Side-chain swaps in a minibinder against a PemK/MazF-like toxin

This site on a PemK-like, MazF-like toxin from Mucilaginibacter asks a binder to cover nonpolar side chains scattered over strands and loops, while accommodating the charges and exposed backbone that lie among them. Burying the nonpolar groups is favorable, but a polar group stripped of water needs a new partner. All the structures and binding outcomes described here came from computational prediction, and none was measured in a laboratory.

The target sequence: MSFKEGHIVALNFEMPNDGSYLEHPAVIISCDEVYSKDKCYVCVMISGTEQTDRFSFKLDSTMYEKPHIGKKSQVRCHLILYVLEKYILDLQPFNKLTPQAMERLIAHINDATFDAA

The starting 90-residue minibinder: MSIKEKLDEYFARAQFLIDEADRANERVANGEITEEEAEALIKEYVKLIYEAADNAEATYKEGGEDYLTEEQFEKIVNSLRAQAWNYENV

Structure prediction before any mutation:
């Protein structure tokens, strides 16, 4: 099964030196063609920290397709990464950002990370 | 119970708890319980999901390869743990 733009997943990287895992939540921002061409995704990291800067996109309960009132998280808009499918731990996405939230997120990435202003 | 039946029971238990965590969030959104009540429930559900995954691993080592390859088993368990982990971290 392929994941879609807006899906929230848990990423895992196996550390080559000691076999430990680095787990991190992320949102998929790439379109279907990225997956069809290279079996990968472009993701942006989610963090549970409260400290904010220009790269923060704060998430609230209204932004999730499935109600979620957990940790107050932010998308770290500068932490963009390429991810092979095998590094996604989930068989099904944890949740999905609404189309409106995704539109705002992409705008923030352009504005903050790529200095599109 | 057979190893297959035990594994299937742990997988079903973990999935049930994941669904209950989702329902707790829905109940908060509907005004039926408080955020604090849901957080307490979800915290307990997360603990039980990890326990089910740990029990599934122990059961698999008793001879589960006749039912699931190691790769198939790891994918299922990793996904269950990832769901619980996301409730803790998202």
């Amino acid at each position: 099964m392929s994941f879609k733009e807006g899906h929230i997943v848990a990423l895992n990287f196996e550390m080559p030196n000691d076999g430990s895992y680095l787990e991190h939540p992320a949102v998929i921002i790439s379109c279907d063609e990225v997956y069809s061409k290279d079996k990968c995704y472009v993701c942006v990291m989610i963090s549970g920290t409260e400290q904010t800067d220009r790269f923060s996109f704060k998430l609230d309960s209204t932004m999730y397709e499935k109600p979620h009132i957990g940790k107050k998280s932010q998308v770290r808009c500068h932490l963009i990464l390429y991810v092979l499918e095998k590094y996604i731990l989930d068989l099904q996405p944890f949740n999905k950002l609404t189309p409106q939230a995704m539109e705002r997120l992409i705008a923030h990435i352009n504005d903050a990370t790529f200095d599109a202003a | 119970m057979s190893i297959k039946e035990k594994l299937d029971e742990y997988f079903a238990r973990a999935q049930f708890l994941i669904d209950e965590a989702d329902r707790a969030n829905e109940r908060v959104a509907n005004g039926e319980i408080t955020e604090e009540e849901a957080e307490a429930l979800i915290k307990e559900y997360v603990k039980l999901i990890y326990e089910a995954a740990d029990n599934a691993e122990a059961t698999y080592k008793e001879g589960g390869e006749d039912y699931l390859t190691e790769e198939q088993f790891e994918k299922i368990v990793n996904s269950l743990r990832a769901q619980a982990w996301n409730y803790e971290n998202v």

The binder's third helix and tail lay against the target's Ala10, Glu23 to Pro25, and the stretch from Leu89 to Phe94. Its first two helices met the target loop from Lys66 to Ile69. Each design made one swap in the reference, meaning the best design up to that point.

The first swap was Glu39Ile, in the binder's second helix, where the glutamate grazed target Ile69. Predicted binding was essentially unchanged from the reference. The isoleucine found no lasting contact, so its nonpolar surface apparently went unused, and the swap was dropped.

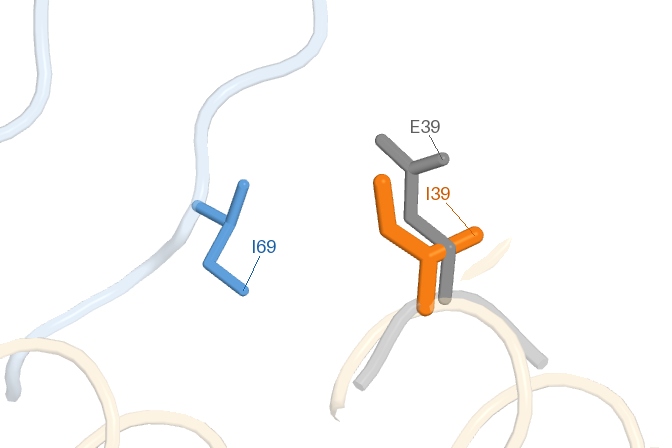
Glu39Ile near target Ile69, with the old side chain gray, the new one orange and the target blue. In every panel, a dashed line is a polar contact in that particular model; the discussion ignores those that don't recur across predictions.

Asn78Tyr replaced a third-helix residue that only brushed target Leu89. With this swap, binding was expected to be poorer. The tyrosine lay against target Tyr21 and Leu89 and hydrogen-bonded to Tyr21, and binder Lys75 gained contact with target Leu91. However, binder Trp85 lost target Ala10, so fitting the new ring may have unsettled the helix farther along. Asn78 stayed.

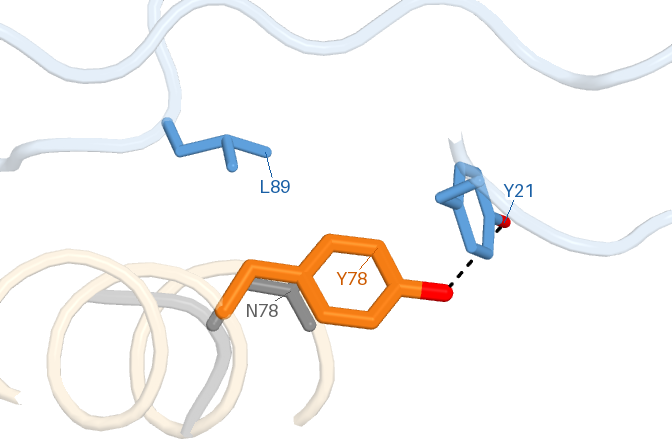
Asn78Tyr with target Tyr21 and Leu89.

Val90Leu lengthened the binder's terminal side chain. The valine touched target Pro25, Tyr64 and Phe94, and its backbone hydrogen-bonded to Ser73. I read the prediction as no real difference in affinity. Leucine added backbone hydrogen bonds to target His68 and Lys71 but gave up Tyr64, while binder Trp85 lost target Ala10. The gains and losses plausibly cancelled, and valine remained.

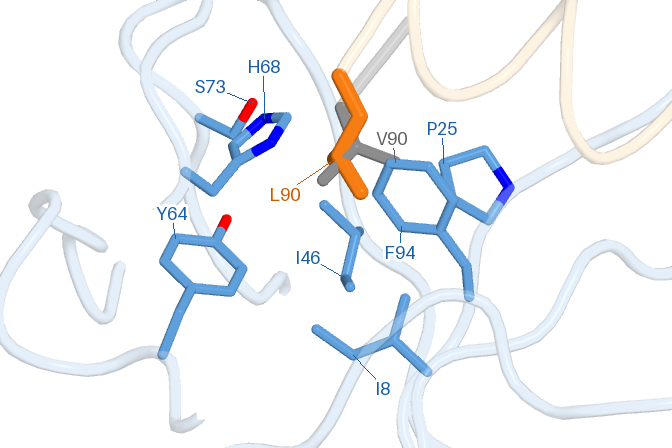
Val90Leu among target Pro25, Tyr64, His68, Ser73 and Phe94.

Glu35Val removed a second-helix charge from a side chain resting on target Ile69. Modelled binding came out level with the reference. The shorter valine hardly reached Ile69, which suggested that this contact contributed little. Glu35 was retained.

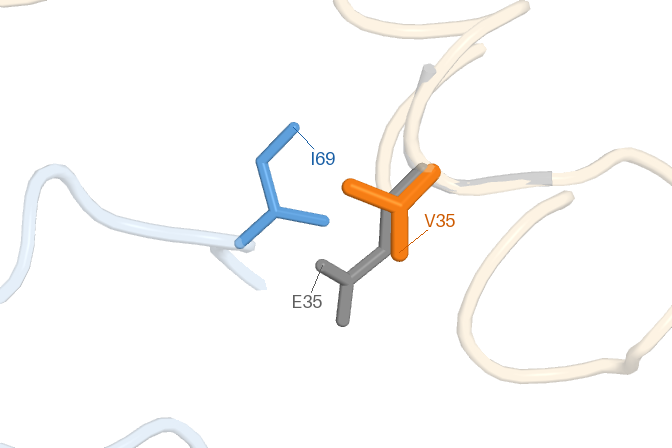
Glu35Val beside target Ile69.

Trp85Phe shrank the third-helix ring that sat on target Ala10, Glu23, His24 and Pro25. Binding was predicted to be better, and this design became the reference. Phenylalanine touched the same residues. The smaller ring may have fitted more easily in this setting, but the contacts alone did not explain the gain.

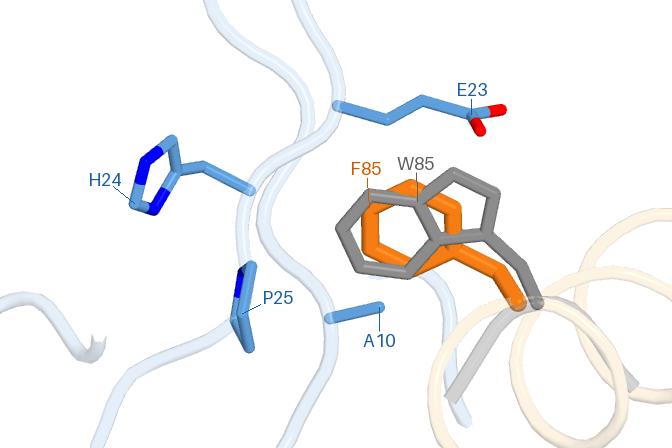
Trp85Phe against target Ala10, Glu23, His24 and Pro25.

Glu35Arg reversed the charge of the binder residue lying on target Ile69. My reading of the model was that affinity probably held steady. Arginine kept that contact and hydrogen-bonded to the backbone of target Ile69 and Gly70, and binder Tyr87 picked up target His68. Such bonds compete with water and restrain a flexible side chain, which may have offset their value. The reference stood.

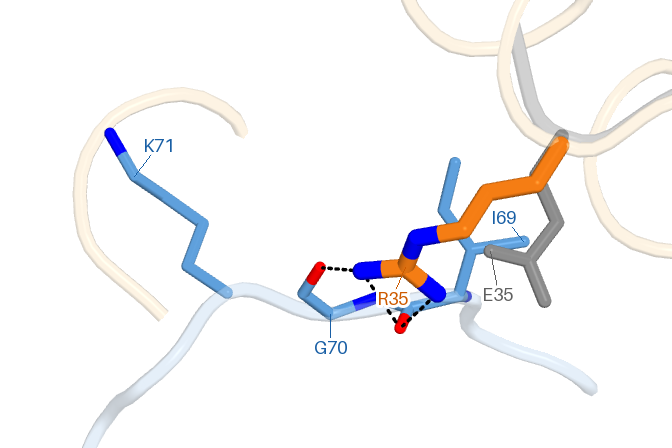
Glu35Arg with target Ile69, Gly70 and Lys71.

Ile76Gly removed a third-helix side chain that skimmed target Leu91. Computed binding matched the reference. Glycine remained marginally in touch with Leu91, and binder Asn25 lost a hydrogen bond to the backbone of target Ile69. The isoleucine seemed to offer the interface little, though it stayed in place.

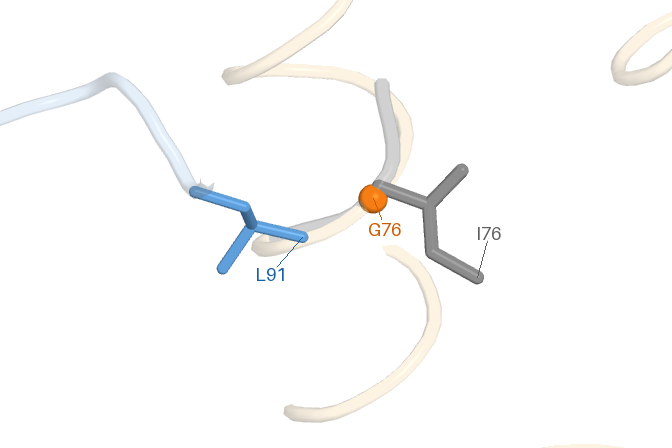
Ile76Gly near target Leu91.

Asn86Ile put a branched hydrocarbon where the third helix met target Phe94. With isoleucine there, binding was expected to be comparable. It reached target Val9 and Ala10 as well as Phe94, and binder Tyr87 gained target His68, but binder Val90 lost target Tyr64 and Phe94. This looked like one patch of packing traded for another, and the swap was not kept.

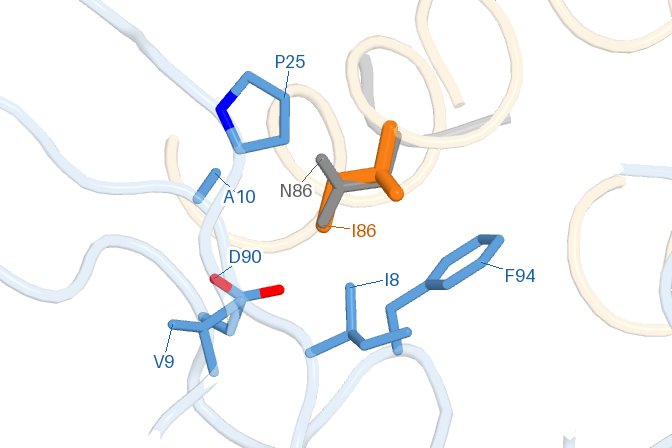
Asn86Ile among target Val9, Ala10, Phe94 and their neighbors.

Asn86Ser shortened that same binder residue on target Phe94 while keeping it polar. I read the prediction as a probable gain in affinity, and Ser86 joined Phe85 in the reference. Serine still touched Phe94 and added no partners. Perhaps a smaller side chain let the helix settle more comfortably, although the contacts gave no direct explanation.

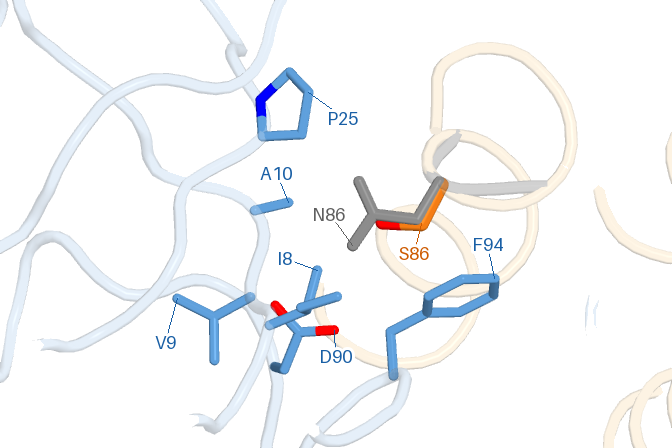
Asn86Ser with target Phe94 and nearby Ile8, Val9 and Ala10.

Asn78Asp introduced a charge where the binder's asparagine lightly touched target Leu89. The predicted result was no appreciable change from the reference. Aspartate rested more fully on Leu89, and its similarity in size to asparagine probably made it easy to accommodate. It was not carried forward.

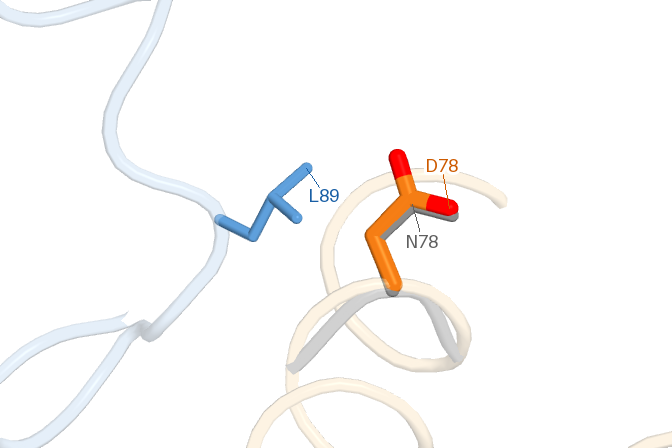
Asn78Asp beside target Leu89.

Ser86Met placed a long, flexible side chain at the binder position facing target Phe94. With methionine, binding was predicted to be poorer, so serine stayed. The new residue touched target Ile8, Val9, Ala10 and Pro25 in addition to Phe94. As with isoleucine, broader contact brought no benefit, possibly because bulk here interfered with the seating of the helix.

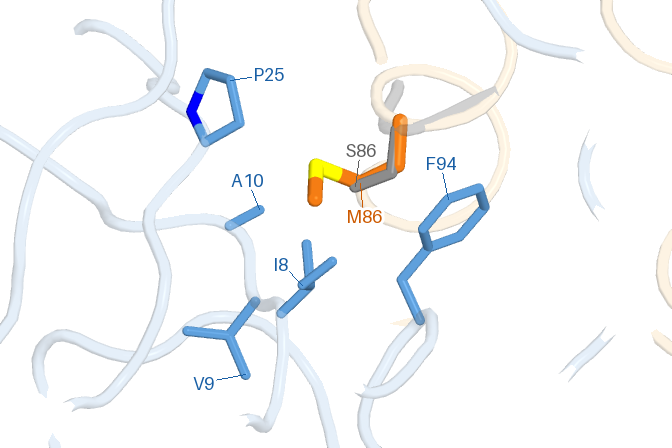
Ser86Met among target Ile8, Val9, Ala10, Pro25 and Phe94.

Asn25Met changed a first-helix residue lying against target Pro67 and His68. To my eye, the model indicated no real difference in affinity. Methionine kept both and extended to Ile69, but extra coverage of this loop was apparently worth little. Asn25 remained.

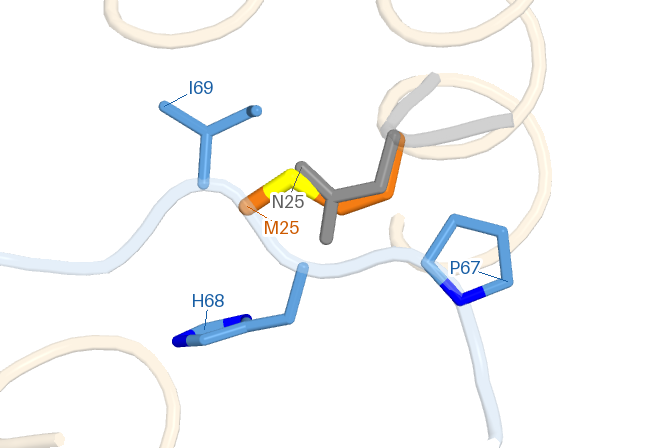
Asn25Met along target Pro67, His68 and Ile69.

Phe85Trp restored the binder's original ring over target Ala10, Glu23, His24 and Pro25, now with Ser86 next door. Predicted binding was about equal to the reference, which kept Phe85. Tryptophan held those contacts and hydrogen-bonded to Glu23, while binder Val90 exchanged target Pro25 for Ile8. Phenylalanine's earlier advantage may therefore have depended on its neighbor at binder position 86.

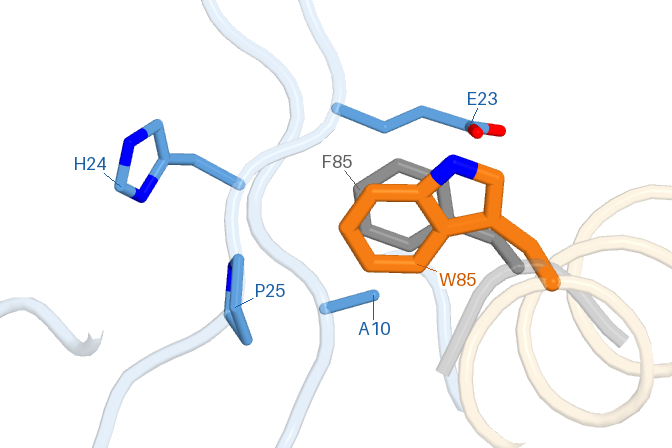
Phe85Trp against target Ala10, Glu23, His24 and Pro25.

Lys75Arg preserved the charge of a third-helix residue at the fringe of target Leu89 and Leu91. With arginine, binding was expected to be similar. It lay on Leu91 and hydrogen-bonded to the backbone of target Ile88 and Leu89. As at binder position 35, the bonds may only have repaid the cost of displacing water. Lysine stayed.

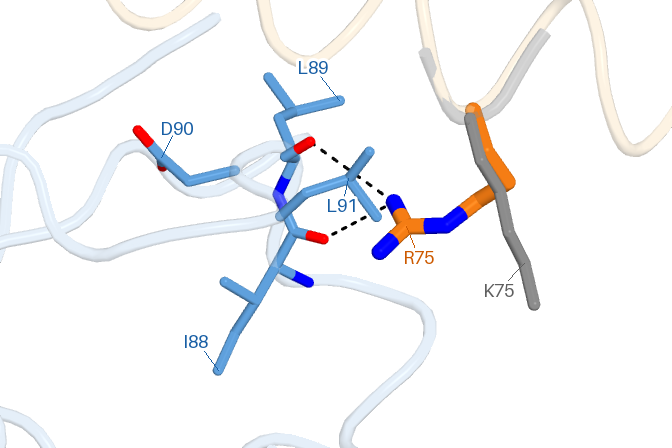
Lys75Arg beside target Ile88, Leu89, Asp90 and Leu91.

Ala38Leu enlarged a second-helix residue that had no consistent contact with the target. I took the prediction to mean little change in affinity. Leucine reached target Ile69, but binder Ala29 lost target Pro67, probably an even exchange along that loop. The swap was set aside.

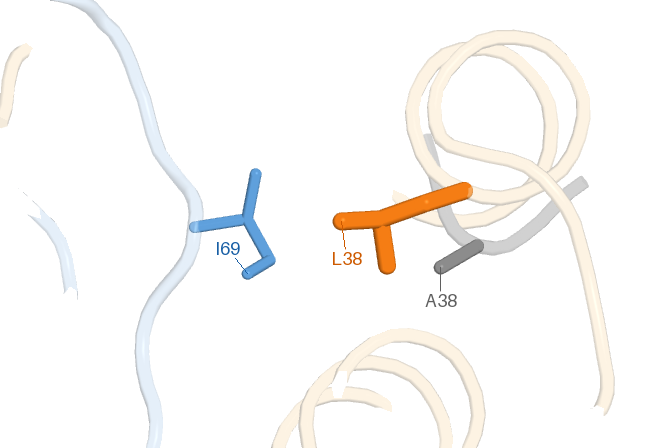
Ala38Leu near target Ile69.

Val90Tyr put a large aromatic group at the binder's terminus, where valine touched target Pro25, Tyr64 and Phe94 and now made a backbone hydrogen bond to His68. Predicted binding fell far below the reference. Tyrosine kept Pro25 and His68, but left Tyr64 and Phe94 for target Ile46, Ser47 and Gly48, adding a backbone bond to Lys71. Meanwhile, binder Phe85 lost target Ala10, His24 and Pro25. Accommodating the tyrosine likely pulled that ring from its seat, and Val90 was retained.

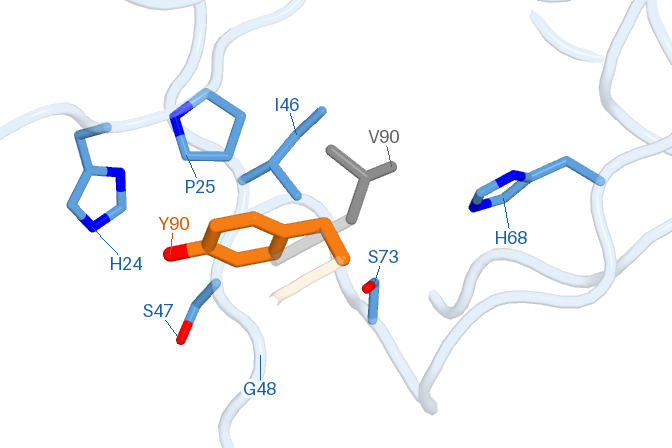
Val90Tyr with target His24, Pro25, Ile46, Ser47, Gly48 and His68.

The best design carried Trp85Phe and Asn86Ser and was predicted to bind far better than the start, with a confidently modelled interface.

Its sequence: MSIKEKLDEYFARAQFLIDEADRANERVANGEITEEEAEALIKEYVKLIYEAADNAEATYKEGGEDYLTEEQFEKIVNSLRAQAFSYENV

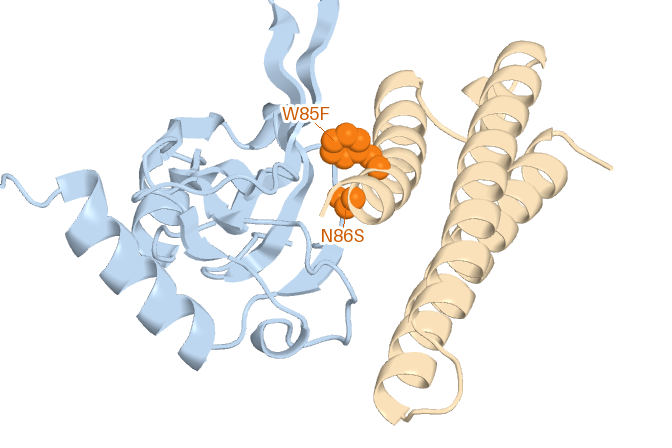
The final complex, with the target pale blue, the binder pale orange, and the Trp85Phe and Asn86Ser side chains as orange spheres.

For this target, the predictions favored a compact fit at the end of the binder's third helix. That meant an aromatic ring at 85 over target Ala10 and Glu23 to Pro25, a small serine at 86 against target Phe94, and a modest aliphatic residue, valine or leucine, at 90. Phenylalanine suited position 85, with tryptophan comparable once Ser86 was present.

Other contacts persisted without being tested by swaps. Binder Ser79 hydrogen-bonded to the backbone of target Leu91, binder Gln83 bonded to target Asp90 and the Gln92 backbone, and binder Asp22 formed a salt bridge with target Lys66. Extra packing or hydrogen bonds around target Ile69 brought no predicted benefit. The predictions argued against tyrosine at binder position 78, methionine at 86 and especially tyrosine at 90, all of which reached new target residues yet weakened modelled binding.